The target is a DUF3828 domain-containing protein from Caenorhabditis brenneri.

Target sequence: MHLQLLALLTIFIGSSGASISSKEAMKIAEKFQEELDNAIHEHTSHKLPIITDDFVYEDCVKYGSPKYEQARFLWIFYKFAPARGVLEARVDKDHLIYKVSYGGDGNVEMTLIAQEDGSWKLEKALMYEC

Starting nanobody, numbered sequentially: QVQLQESGGGLVQAGGSLRLSCAASGTLFSNSEMGWYRQAPGKERELVASIFSDGITFYADSVKGRFTISRDNAKNTVYLQMNSLKPEDTAVYYCAVLTVVVPPGLTLRMYWGQGTQVTVSS

Predicted structure:
Amino acid sequence: MHLQLLALLTIFIGSSGASISSKEAMKIAEKFQEELDNAIHEHTSHKLPIITDDFVYEDCVKYGSPKYEQARFLWIFYKFAPARGVLEARVDKDHLIYKVSYGGDGNVEMTLIAQEDGSWKLEKALMYEC
Amino acid sequence: QVQLQESGGGLVQAGGSLRLSCAASGTLFSNSEMGWYRQAPGKERELVASIFSDGITFYADSVKGRFTISRDNAKNTVYLQMNSLKPEDTAVYYCAVLTVVVPPGLTLRMYWGQGTQVTVSS
Repeated sequence: MHLQLLALLTIFIGSSGASISSKEAMKIAEKFQEELDNAIHEHTSHKLPIITDDFVYEDCVKYGSPKYEQARFLWIFYKFAPARGVLEARVDKDHLIYKVSYGGDGNVEMTLIAQEDGSWKLEKALMYEC
Repeated sequence: QVQLQESGGGLVQAGGSLRLSCAASGTLFSNSEMGWYRQAPGKERELVASIFSDGITFYADSVKGRFTISRDNAKNTVYLQMNSLKPEDTAVYYCAVLTVVVPPGLTLRMYWGQGTQVTVSS
């Protein structure tokens, strides 16, 4: 039995705030999306701890796009989770931006913000290419 | 097809009250958000209040505490109780339904009523 498994877990835990390759960004995005989908399906409240208090959701409904509350996001995505796949991801400083598909018009760009403890929270979700 | 019929608009004195109603027909809306938008002359249309099929509500800051949205799911009807009306509430009020279609994936459809005029005199 080797310490290599522990080293891999440490790498995932400690990668916040460092220069992150596109491949590493994809892995983080896929893990976050799985956690988000599980949280949405199991939620009994209108707020999730993995979503920031200043969270913004925008969809293709032009007159209703700005300043959607978290409740509208959760209500819509409760019906579509789990996602079909993360399409791409990148890191821009303390933000991780990734694109995910739920099928149909459900192409979403997620913006994550790094936390001091090395975790990520969802700061923005944008439906695009509607 | 979705059809929306608005009623309850009119002229009212400042401080007064109005109740708007909007009946949605054509399709069952268990997967819908119903709401009220308004457009004043020379301004963009804005969300006033919305209510989801599970009863969750959202209000614009300008109307919180004065307006109450409610929904009768059996009749697919949404109501807007407007109290303590101000001249700045003068606008055409539009009923809207956002329908979320699940298969084959996420699809959003927005349906609009024809609008009802609300005029609040000073």

All structures and changes in binding described here come from computation, not experiment.

The first mutant carries L108R in the binder's CDR3, where Leu108 rests against target Asp59 and Met127. It is predicted to bind worse than the starting nanobody, which remains the working design. No reliable binding geometry emerges, but a long, charged arginine may be a poor substitute for leucine beside the nonpolar methionine.

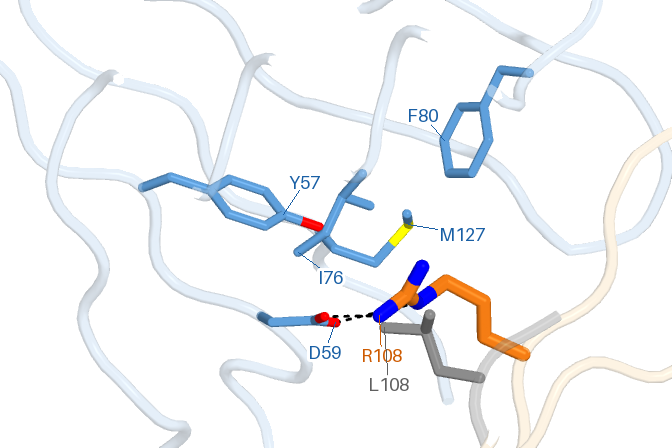
L108R, with the old side chain in gray, the new one in orange and target residues, including Asp59 and Met127, in blue. Dashes in these pictures mark polar contacts in a single prediction; some don't hold up in repeat predictions, and the text doesn't count them.

In CDR2, F52L replaces an aromatic ring that lies against Ala71, Arg72 and Trp75 of a target helix. Predicted binding is essentially unchanged, and Phe52 stays. Of those partners, leucine keeps only Trp75. Elsewhere, binder Leu98 gains contact with target Val61 while binder Val102 leaves target Phe80, so repacking may offset some of the loss.

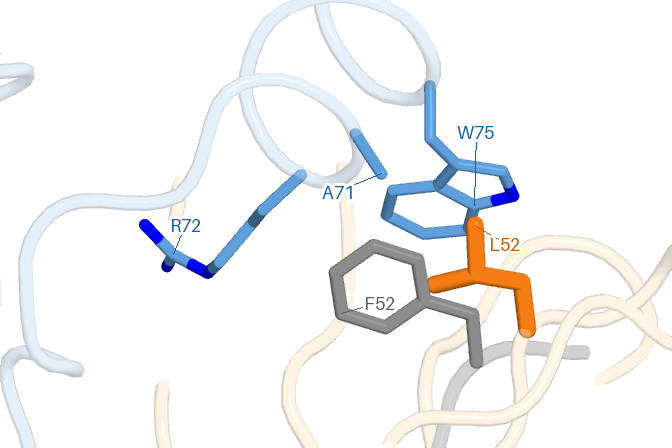
F52L beside target Ala71, Arg72 and Trp75.

P104D/L106H/M110E alters CDR3. The backbone of Pro104 hydrogen-bonds to target Arg84, and Met110 touches target Val61. Leu106 nestles among target Phe77, Phe80, Gly106 and Met127, with backbone hydrogen bonds to target Gly103 and Asp105. The mutant ranks far lower. It cannot be placed on the target with confidence; polar groups at nonpolar contacts are a plausible cause, though no single mutation can be blamed.

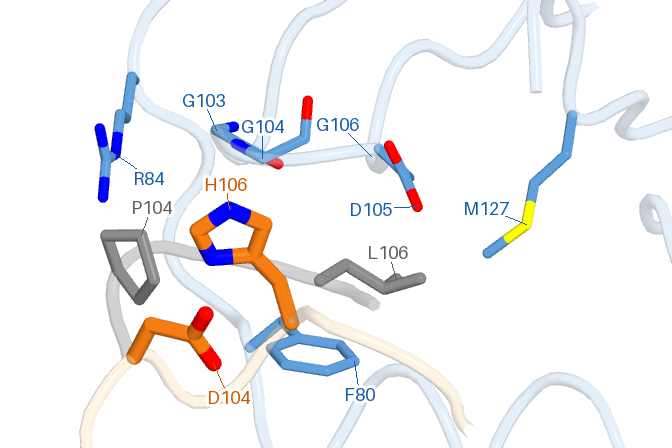
L106H and P104D, overlaid on the earlier pose, near target Phe80, Arg84 and Met127.

L98E changes a CDR3 leucine that only grazes target Val61, Arg72 and Ile76. The mutation is predicted to impair binding, and the model finds no dependable pose. Glutamate could in principle pair with Arg72, but stripping water from a carboxylate near valine and isoleucine may cost more than that pairing returns.

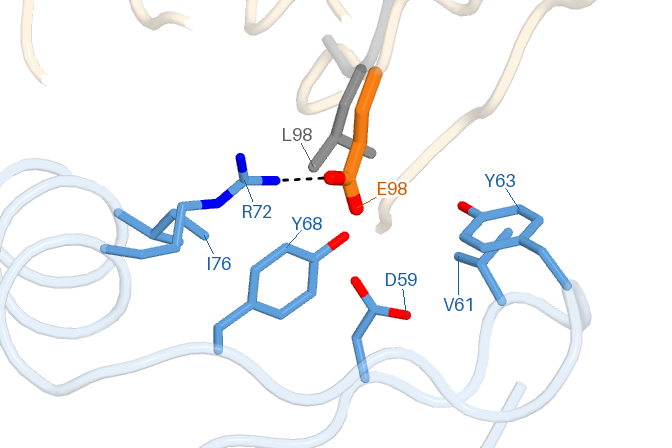
L98E near target Val61, Arg72 and Ile76.

S30Y/L98E/L106Y combines that glutamate with mutations at Ser30, a CDR1 residue brushing target Lys79, and at Leu106, beside target Phe77, Phe80 and Met127. The modelled interaction gets much weaker, with no trustworthy complex to inspect. The drop exceeds that of L98E alone, suggesting that one or both tyrosines add a penalty, perhaps through crowding at position 106.

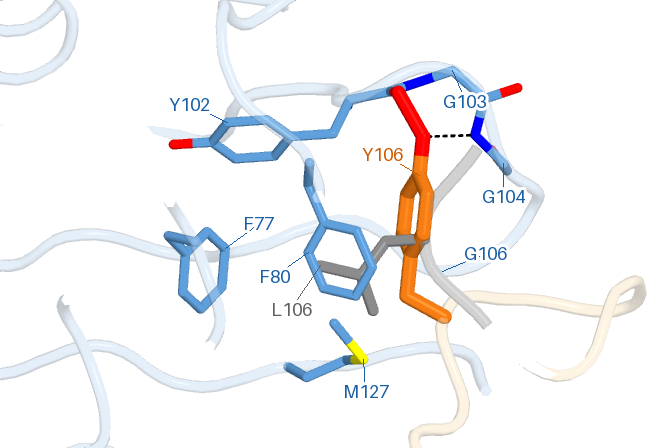
L106Y among target Phe77, Phe80, Tyr102 and Met127.

V101R replaces a CDR3 valine that makes only glancing contact with target Phe80. This mutant is predicted to bind better and becomes the working design. Arg101 itself has no lasting partner on the target, but target Asp105 now forms a hydrogen bond with the backbone of binder Leu108 and a salt bridge with binder Arg109. The benefit therefore seems indirect, possibly a shift in how the loop sits.

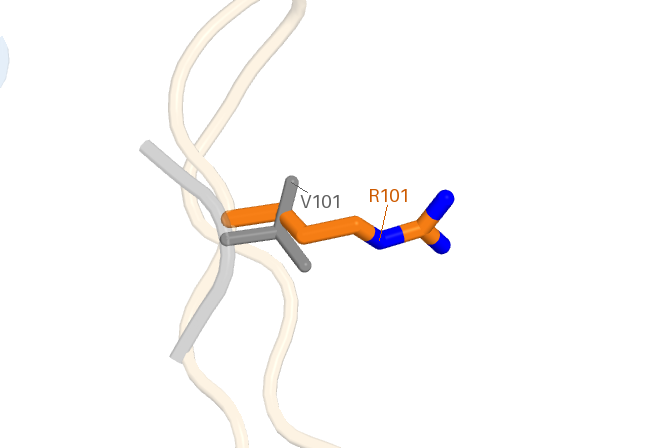
V101R, with no target residue close enough to be drawn.

N31A shortens a CDR1 asparagine that, in the new working design, leans on target Phe80. The mutant ranks lower. Ala31 merely skims target Trp75, binder Glu33 and Val100 lose their packing against that tryptophan, and binder Leu106 parts from target Ile76. Asparagine may thus help seat the neighbouring loops on the helix.

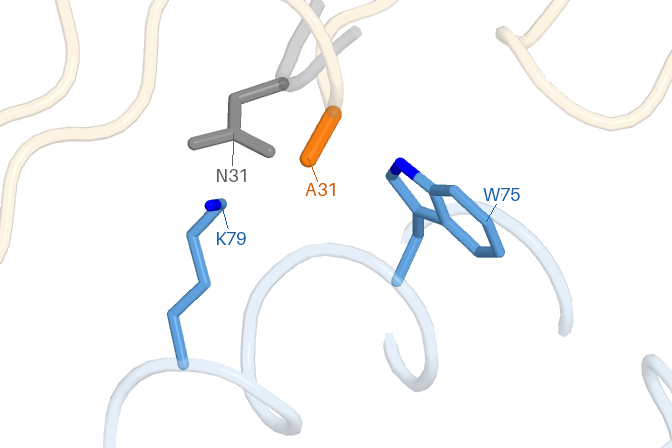
N31A near target Trp75 and Lys79, with the old binder overlaid on the new pose.

S30Q/D54F/F58L spans CDR1 and CDR2. Ser30 and Asp54 lightly touch target Lys79 and Trp75, respectively, while Phe58 lies against target Tyr68 and Ala71. Together the mutations are predicted to impair binding. Gln30 finds no stable partner, but Phe54 meets target Trp75 and Tyr78, Leu58 adds target His46, and new hydrogen bonds reach target Tyr68 and Arg72. Meanwhile, binder Leu106 loses its hold on target Tyr102, and binder Leu108 its bond to target Asp105. These CDR3 losses may outweigh the gains.

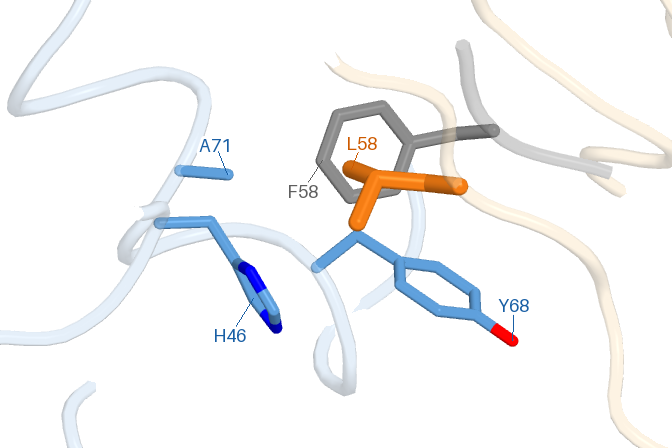
F58L beside target His46, Tyr68 and Ala71.

P103A exchanges a CDR3 proline that has no persistent contact with the target. The modelled interaction gets weaker. Alanine has no such contact either, so contacts do not explain the result, although proline's rigidity may help shape the loop.

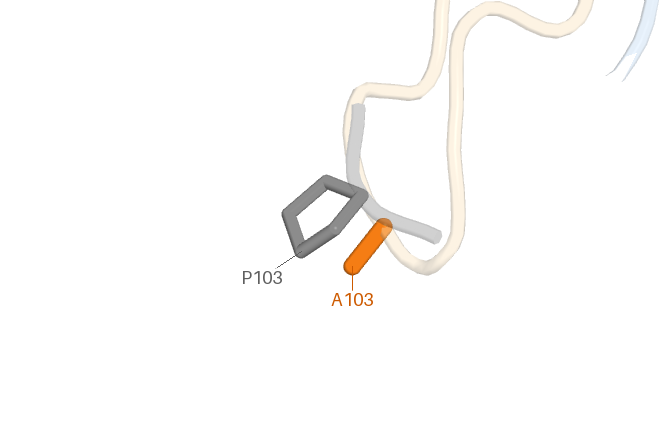
P103A, with no target residue near enough to show.

L98F/L106E/R109Q also lies within CDR3. At this stage Leu98 contacts target Val61 and Arg72, Leu106 sits among target Ile76, Phe77, Tyr102 and Gly106, and Arg109 pairs with target Asp105. The mutant is predicted to bind far worse, and its placement is uncertain. A charge in a hydrophobic pocket, a lost salt bridge and extra bulk at position 98 could each contribute.

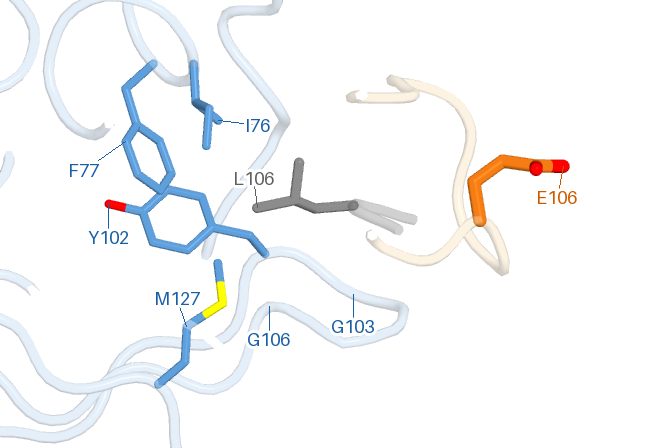
L106E, overlaid on the earlier pose, near target Ile76, Phe77 and Tyr102.

S32N/G105V/L106F changes the same pocket leucine along with Ser32, at the edge of target Trp75, and Gly105, which skirts the target loop from Tyr102 to Gly104. The combination ranks lower. Asn32 remains peripheral, and Val105 makes no steady contact. Phe106 packs against target Ile76, Phe80 and Met127, among others, but keeps its backbone bonding only to target Asp105, which in turn loses its bond to binder Leu108. The larger side chains may keep the two backbones from fitting closely.

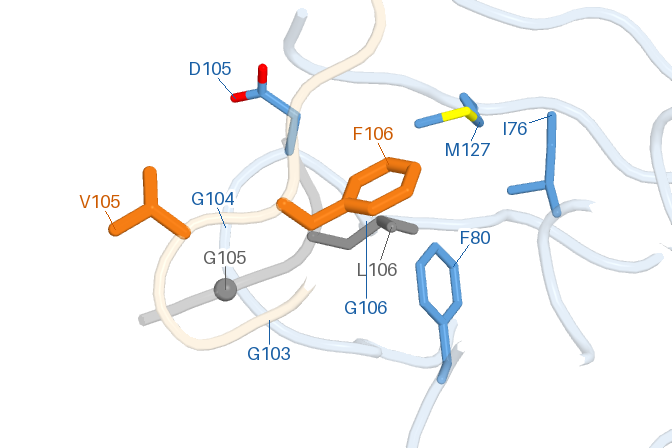
L106F and G105V near target Ile76, Phe80, Asp105 and Met127.

L108M replaces a leucine that now touches target Asp59, Ile76 and Met127 and bonds through its backbone to target Asp105. The modelled interaction is about as strong as before, so leucine is retained. Met108 contacts target Asp59, Val61 and Cys130, and binder Met110 gains target Tyr63, while binder Leu106 loses contacts with target Ile76, Phe77 and Gly103. Taken with L108R, this suggests that the site accommodates a nonpolar replacement more readily than a positively charged one.

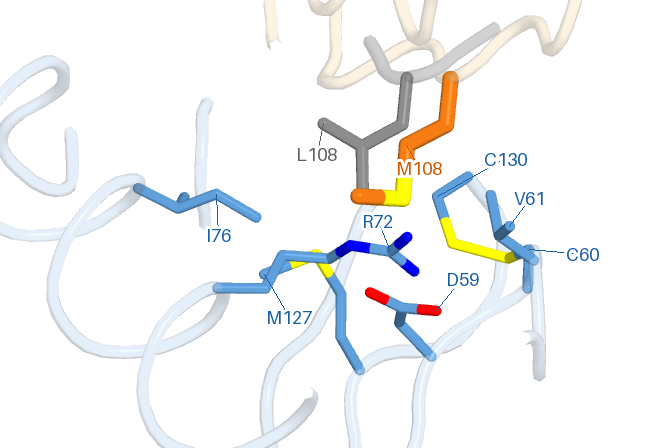
L108M among target Asp59, Val61, Met127 and Cys130.

F52W/L98N/L106Y alters Phe52 on the target helix bearing Trp75, Leu98 beside target Val61 and Arg72, and Leu106 in its pocket. These mutations are predicted to impair binding severely. Without a credible pose the cause is open, though Tyr106 appeared in another mutant that fell sharply and may fit poorly.

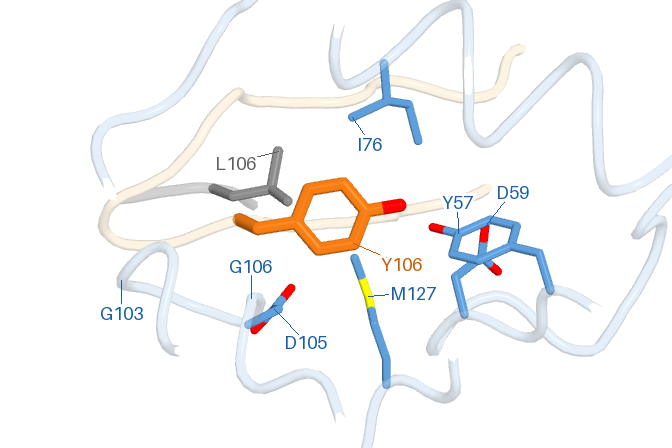
L106Y, overlaid on the earlier pose, near target Ile76, Asp105 and Met127.

In V102R/P103A/T107R, Val102 starts against target Pro82, Pro103 has no regular partner, and Thr107 just reaches target Gly104 and Asp105. The modelled interaction gets stronger, and all three mutations join V101R in the working design. Arg102 lies on target Phe80 and hydrogen-bonds to the backbone of target Tyr102; Arg107 does likewise with target Cys130 and the backbone of Glu129. The backbones of binder Gly105, Leu106 and Leu108 gain bonds to target Gly103, Asn107 and Cys130, respectively, although binder Phe58 and Leu106 give up some contacts. Arginine probably suits these sites because its long stem can pack while its tip donates hydrogen bonds. No mutation can be credited individually, and P103A on its own ranked lower.

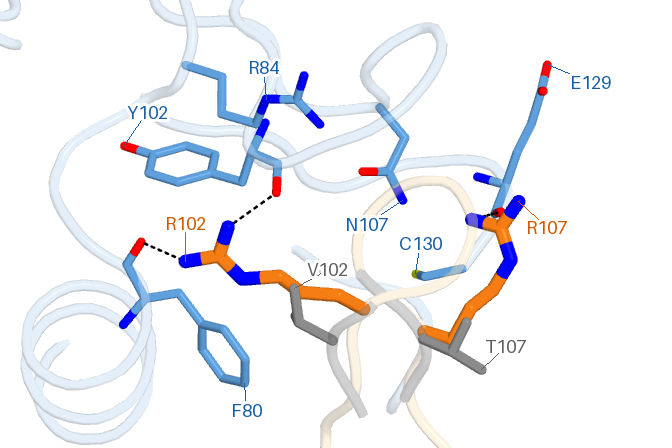
V102R and T107R near target Phe80, Tyr102, Glu129 and Cys130, with the old binder overlaid on the new pose.

N31M/S53R/G105P changes Asn31, now only brushing target Trp75 and Lys79; Ser53, hydrogen-bonded to that tryptophan; and Gly105, whose backbone pairs with target Gly103. The mutant ranks far lower. Met31 and Arg53 find no steady partners, and Pro105 only grazes the target loop. Despite some new packing elsewhere, binder Val100 leaves target Trp75, and binder Leu108 loses target Val61 and its bond to Cys130. Proline, which lacks an amide hydrogen and restricts the backbone, may disturb the loop, and losing the serine's bond may also matter.

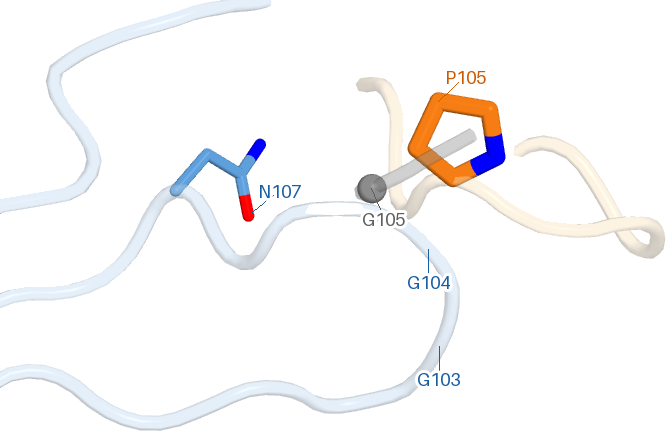
G105P beside target Gly103, Gly104 and Asn107.

L106M changes only the pocket leucine, now surrounded by target Phe77, Phe80, Tyr102 and Met127, with a backbone bond to target Asn107. The mutant is predicted to bind worse and is set aside. Methionine keeps all the same partners, so the contacts offer no explanation. Branched leucine may fill the space more snugly or lose less flexibility on binding.

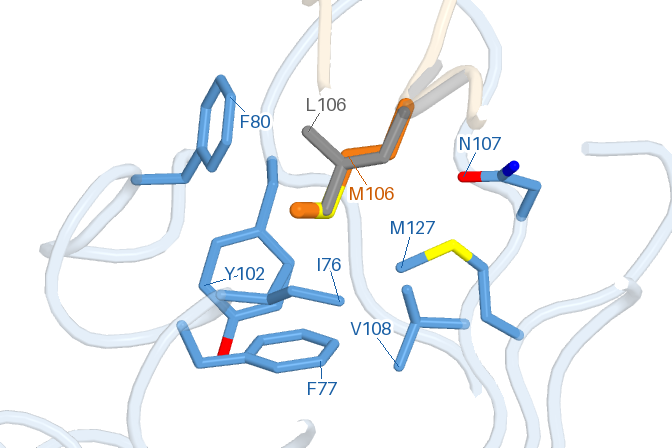
L106M among target Phe77, Phe80, Tyr102 and Met127.

The best design overall is V101R/V102R/P103A/T107R. It is predicted to bind far better than the starting nanobody, with moderate confidence in its modelled interface.

Final sequence: QVQLQESGGGLVQAGGSLRLSCAASGTLFSNSEMGWYRQAPGKERELVASIFSDGITFYADSVKGRFTISRDNAKNTVYLQMNSLKPEDTAVYYCAVLTVRRAPGLRLRMYWGQGTQVTVSS

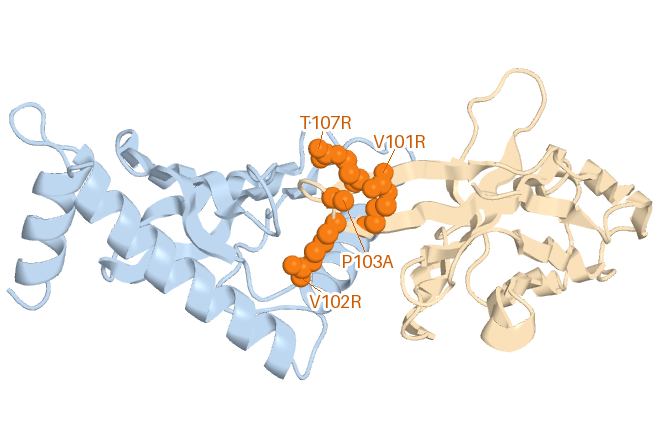
The final complex, with the target pale blue, the binder pale orange and the side chains of V101R/V102R/P103A/T107R as orange spheres.

For this target, the predictions favor a CDR3 that combines hydrophobic packing with backbone hydrogen bonds. Binder position 106 favors leucine, seated among target Phe77, Phe80, Tyr102 and Met127: every mutant replacing it ranks lower, although only methionine was tested alone. Nonpolar residues also suit positions 98 and 108, with leucine or methionine acceptable at 108. Arginine is favored at 101, apparently indirectly, and arginines at 102 and 107, introduced together with Ala103, reach the target's backbone.

Around this loop segment, binder Glu33, Phe52, Ser53, Phe58 and Val100 cover the target's helical surface near Tyr68 and Trp75, with leucine tolerated at 52. Binder Met110 meets target Val61, and framework Tyr37, Arg45 and Trp112 surround target Tyr63. The predictions argue against glutamate at binder position 98, arginine at 108, and alanine at 31 or, by itself, at 103. Less directly, they disfavor polar or aromatic residues at 106, replacing Gly105, and adding contacts elsewhere at the expense of CDR3's backbone bonds to the target.